A tryptophan on a loop of the target, a DUF3168 domain-containing protein from Cohaesibacter, was the most distinctive residue of the site. All three helices of a 69-residue minibinder gathered around it. The structures and the changes in binding described here were computed from modelled interfaces, not measured.

Target sequence: MTSLSSGALEQAILSSFKSDSALITLLGGVRLYDEPKRNAQFPYLTLTTSYSRDWSTGTETGEEHRIIITIWTAADDRSRQQDILARLRALLDAFEPDMTDHALINLLIERIELRPDRKNHLLQGIMQLRAVTERISN

Starting binder: MSREEREERKREIKRALFEVMEEAGAAGIDLRRLLERDRRIFDAFVEAILAAGDEALRRLQDLARRLRR

Structure prediction before any mutation:
């Protein structure tokens, strides 16, 4: 059985976000999902792992993950996007996950982009993360 | 040193190395490209610091802090 850490890491990040009252207030509720939500109220946040690859060292099994966090708002709500992004940065800078069989080695915010979607009258705030995890041996 | 202690010490070293790479990158020095080009190079640094003992790890952690300034 292959034990991928992406699920554990995603849940640890989501748990941290859900427990932060400032972020929940900015979102207007617990609006955090693992895929875009049809008919969801703005703002909401999605978090997905876009890929994972082996990042084992000589004696430790490890993985590298690319994680995409997207904040979805109405097109005219740029100030809300900036407030949510700033809060996410603060939460991620302080992030210390509690994962049963995995340890977080590195979490880096690689880029942040605001992307208008004029067709659908929305604004996407996209935060790309790079994470390195290790499996904890027994 | 037990296997568990050795693994945890290696994790501490790896975290410190990543912190140095991140802070160097913020200062315009792309150490990440150098140290991640070949995983054997990264592993060799980890093993060397582990062999050098606690003082080496503290110095690496101090370097990361100094680069943040």

That tryptophan, target W55, lay against binder F18, E36, R39 and F42. Binder helix 1 also brought basic side chains to target E60 and E134. Below, mutated positions belong to the binder, and the residues they touch belong to the target. Each mutant was built on, and compared with, the best design so far, called the baseline.

The first mutant changed K to R at position 10, on helix 1, where the lysine hydrogen-bonded to T59 and formed a salt bridge with E60. It ranked far better and became the baseline. The arginine kept both bonds and packed against both residues, while binder E7 gained contacts with E60 and S137. The longer side chain and its flat, charged tip probably fitted this loop more closely.

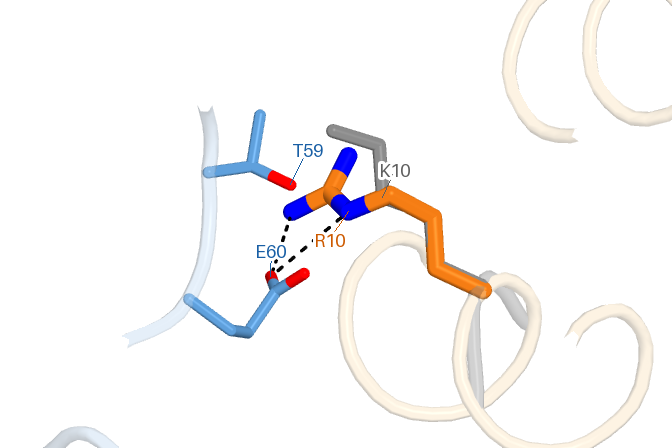
K to R at position 10 beside target T59 and E60, with the old side chain gray, the new one orange and target residues blue. Only one of the repeated predictions is pictured each time, with dashes for its possible hydrogen bonds; the description keeps to bonds found in a majority of the models.

Next came R to W at position 11 and K to M at position 14, both on helix 1. R11 had rested on A103, I105 and I136, K14 had hydrogen-bonded to T57 and paired with E60, and both had bridged to E134. The pair was predicted to weaken binding greatly. No reliable pose emerged. Removing two positive charges beside the target's glutamates was a plausible cause.

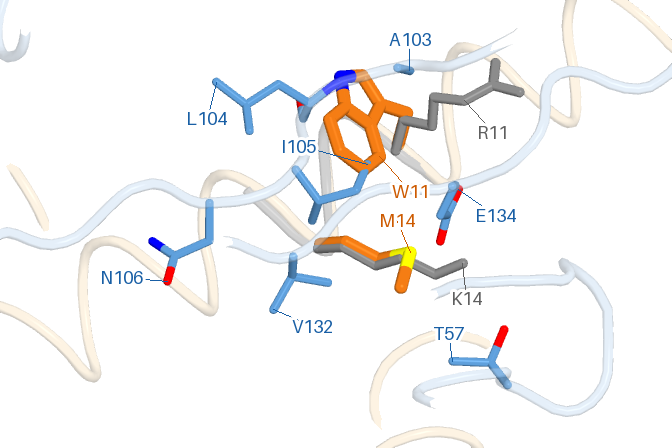
R to W at position 11 and K to M at position 14, laid onto the earlier pose near target T57, I105 and E134.

E to R at position 36, on helix 2, replaced a glutamate that lay on W55 and formed a salt bridge with R130. This mutant ranked worse. The arginine paired with E64 but also pressed against R130, and binder R32 lost its bridge to E110. Crowding positive charges around target R130 probably cost more than the new pairing returned.

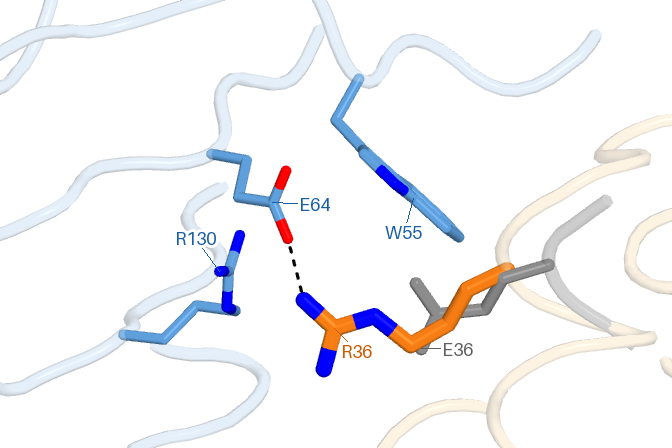
E to R at position 36, with target W55, E64 and R130.

R to D at position 3 was combined with R to E at position 11. R3 had only grazed S137 and N138, whereas R11 had its hydrophobic contacts and its bridge to E134. The result ranked far worse, with no dependable placement of the binder. An acid facing E134 was the likelier culprit, though neither mutation was tested alone.

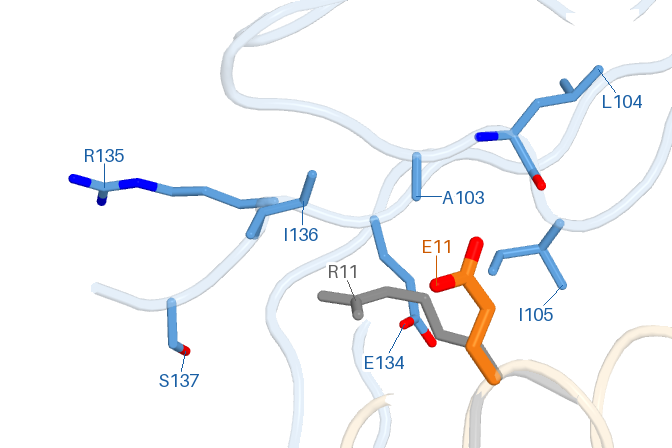
R to E at position 11, laid onto the earlier pose near target A103, I105, E134 and I136.

Another mutant carried R to A at position 11 and F to M at position 18. Near the arginine, F18 had nestled among W55, I105, N106 and V132. Predicted binding weakened sharply, and the pose was uncertain. Losing either the salt bridge or the rigid ring in that largely hydrophobic patch could have been responsible.

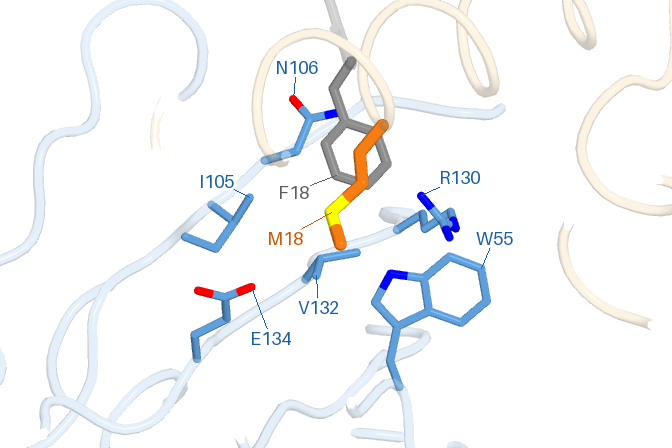
F to M at position 18, with target W55, I105, N106 and V132.

On helix 3, R to S at position 39 came with E to D at position 47. R39 had lain on W55 near R53 and engaged D54 through both charge and backbone, while E47 merely brushed T59. The mutant ranked worse. Serine still touched W55 and bonded to the S56 backbone, and D47 had no lasting contact. The contacts with D54 disappeared, as did those of binder E7 with E60 and S137, and either loss may have mattered.

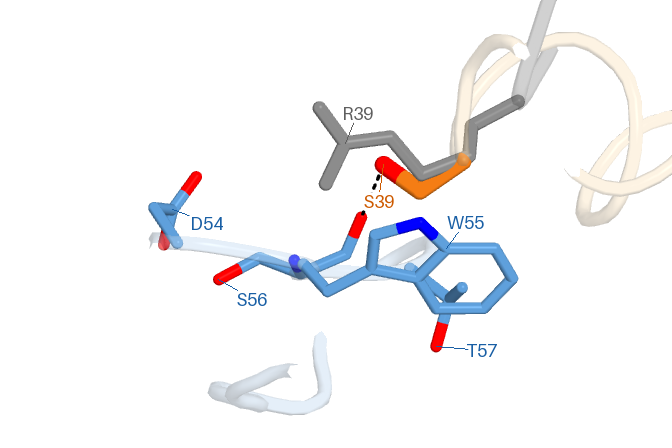
R to S at position 39, with target D54, W55 and S56.

E to A at position 19 and E to D at position 22 altered helix 1. E19 had no steady partner, and E22 hydrogen-bonded to N106 and leaned on L108. Together they were predicted to strengthen binding, and both entered the baseline. D22 kept the same contacts, A19 made none, and binder R32 and R39 each lost a salt bridge. The contacts did not explain the gain.

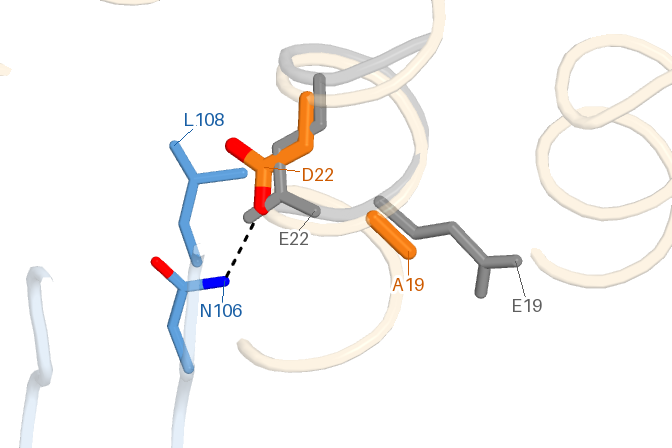
E to D at position 22 and E to A at position 19, with target N106 and L108.

D to S at position 22 was paired with R to E at position 39. The aspartate had held N106 and L108, and the arginine had touched W55 and the S56 backbone. This combination ranked far worse. S22 only skimmed L108, and E39 hardly reached S56. Serine was probably too short to bond with N106, and glutamate may have been unwelcome near acidic D54.

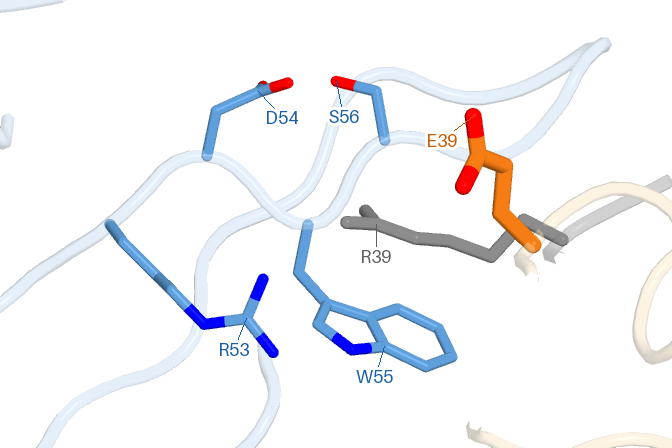
R to E at position 39, with target R53, D54, W55 and S56.

On helix 2, R to F at position 32 accompanied E to R at position 36. R32 had sat close to the like-charged R130, with which E36 formed a salt bridge. The mutant ranked better, and both mutations were carried forward. F32 packed against W55, E64, R130 and V132, while R36 paired with E64 and lay along R53. Binder D22 now bridged to R130, and binder R39 to D54. Since R36 had ranked worse with R32 present, the ring probably changed its setting by adding packing and removing a crowded positive charge.

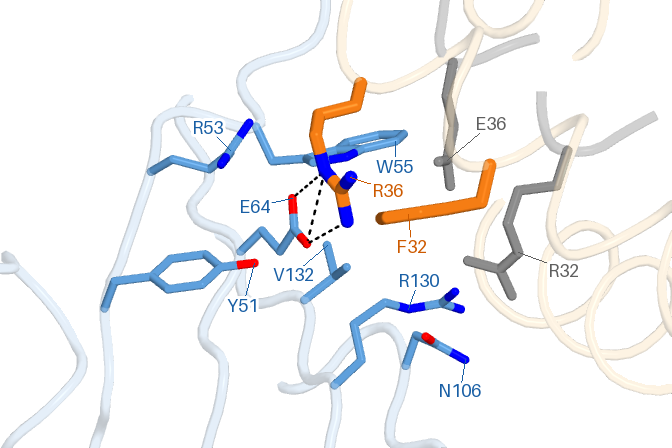
R to F at position 32 and E to R at position 36, with target R53, W55, E64, R130 and V132.

E to A at position 23, which had no stable target contact, went with R to L at position 39, where arginine touched D54, W55 and S56. The ranking was essentially unchanged, so the baseline stayed. A23 remained without a partner, and leucine kept only W55. Hydrophobic contact with the tryptophan may have made up for the lost polar bonds.

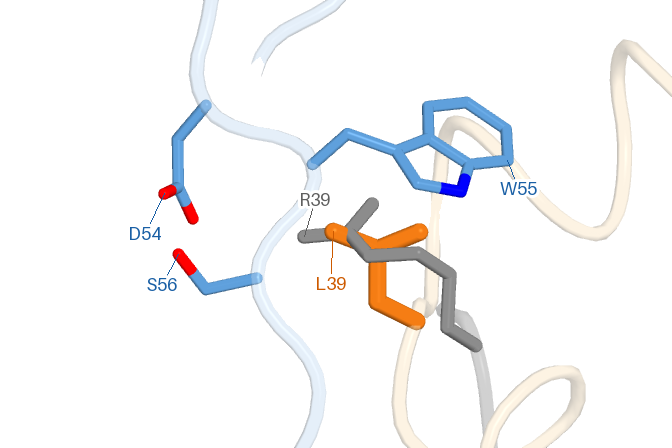
R to L at position 39, with target D54, W55 and S56.

R to K at position 36 and R to Q at position 39 exchanged the arginines that bridged to E64 and D54, respectively. The two were predicted to weaken binding. K36 kept E64 but packed on W55 in place of R53. Q39 retained W55 and the S56 backbone bond without the bridge to D54. Glutamine perhaps offered neither arginine's charge nor leucine's hydrophobicity, though the lysine could also have contributed.

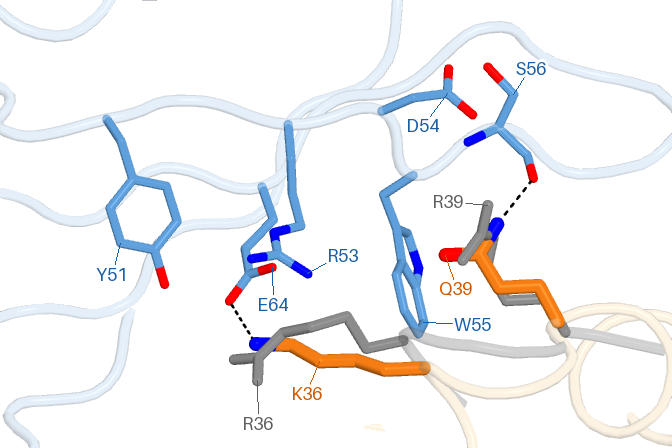
R to K at position 36 and R to Q at position 39, with target R53, D54, W55 and E64.

E to D at position 7 was tried with R to H at position 39. E7 had packed against E60 and hydrogen-bonded to S137, and R39 had spanned D54 to S56. This mutant ranked worse. D7 lost those contacts yet stayed near the negative charge of E60, while H39 kept W55 and S56 but not D54. Both side chains may have been too short.

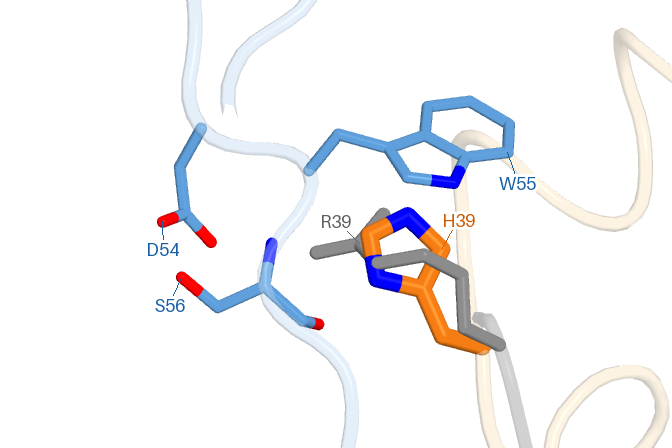
R to H at position 39, with target D54, W55 and S56.

K to Y at position 14 and R to W at position 36 put aromatic rings where lysine had bridged E60 and E134 and arginine had paired with E64. A large drop in binding was predicted, and the model found no convincing pose. Bulky neutral groups presumably suited these acidic surroundings poorly, although their effects could not be separated.

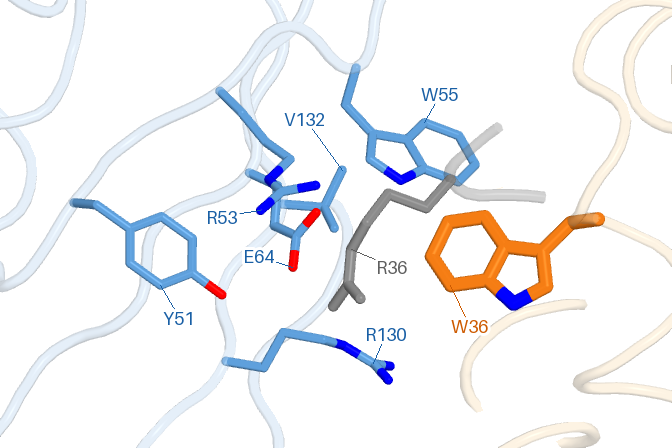
R to W at position 36, laid onto the earlier pose near target R53, W55, E64 and R130.

R to Q at position 15 came with D to Y at position 22. R15 had hydrogen-bonded to the L104 backbone and rested on I105, and D22 had engaged N106, L108 and R130. The pair ranked far worse and could not be placed with confidence. Glutamine may have lacked the reach, or tyrosine may have been too large.

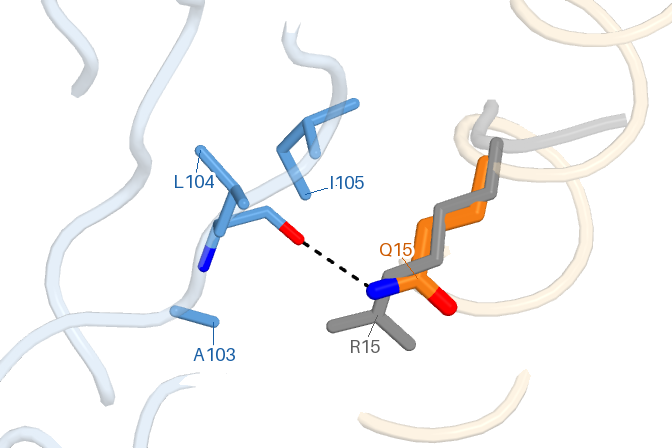
R to Q at position 15, with target A103, L104 and I105.

D to N at position 22 was combined with E to K at position 47. The aspartate had bonded to N106 and bridged to R130, while E47 made only glancing contact with T59. Predicted binding held about level, and neither mutation was kept. N22 preserved the N106 bond and L108 packing without the salt bridge, and K47 found no steady partner. Hydrogen bonding at position 22 seemed to matter more than charge.

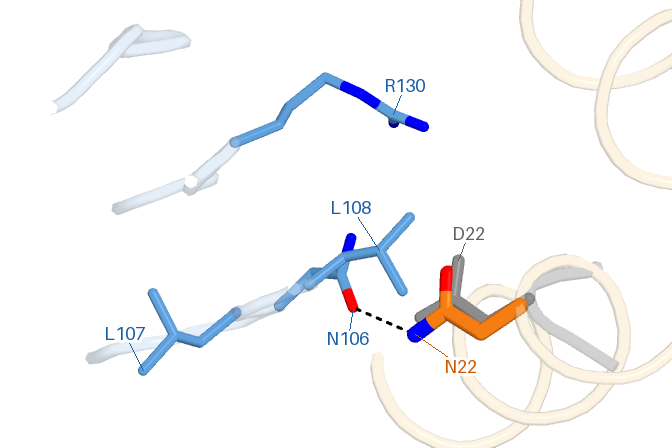
D to N at position 22, with target N106, L108 and R130.

K to A at position 14 removed the amine that bonded to T57 and bridged E60 and E134. On its own, this mutation ranked far worse and left no trustworthy pose. The lysine apparently anchored helix 1 between the two glutamates, which also fitted the earlier mutants carrying methionine or tyrosine there.

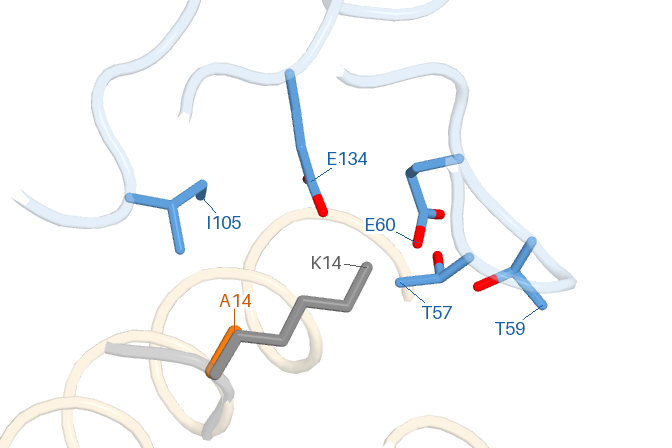
K to A at position 14, laid onto the earlier pose near target T57, E60 and E134.

The best design overall carried R10, A19, D22, F32 and R36. It ranked far better than the start, with a confidently predicted interface.

Final binder: MSREEREERRREIKRALFAVMDEAGAAGIDLFRLLRRDRRIFDAFVEAILAAGDEALRRLQDLARRLRR

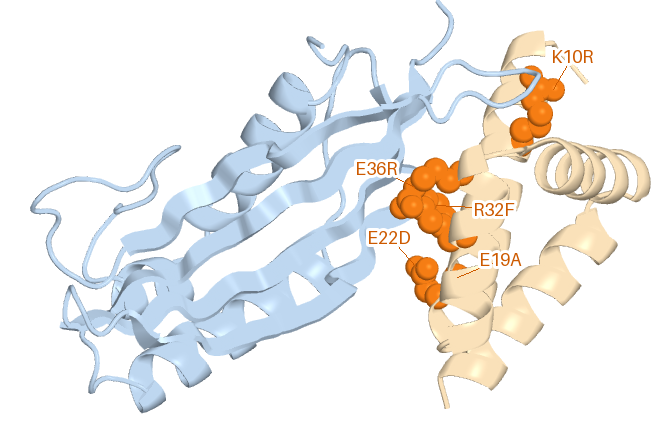
The final complex, with the target pale blue, the binder pale orange and side chains that differ from the start as orange spheres.

The predictions favored long, basic side chains along helix 1, facing target E60 and E134. Arginine at position 10 and lysine at position 14 had the most direct support. Arginines at positions 11 and 15, lying over target I105, also looked worth keeping, as did glutamate at position 7, though these were only changed in pairs.

Around target W55 and V132, the favored design placed phenylalanines at positions 18, 32 and 42. Arginine at position 36 suited target E64 when accompanied by binder F32. Position 39 accepted arginine or leucine, and position 22 accepted aspartate or asparagine for a hydrogen bond to target N106. The predictions argued against removing the positive charges near target E134, crowding arginines around target R130 and, more tentatively, placing an acid at position 39 or either serine or tyrosine at position 22.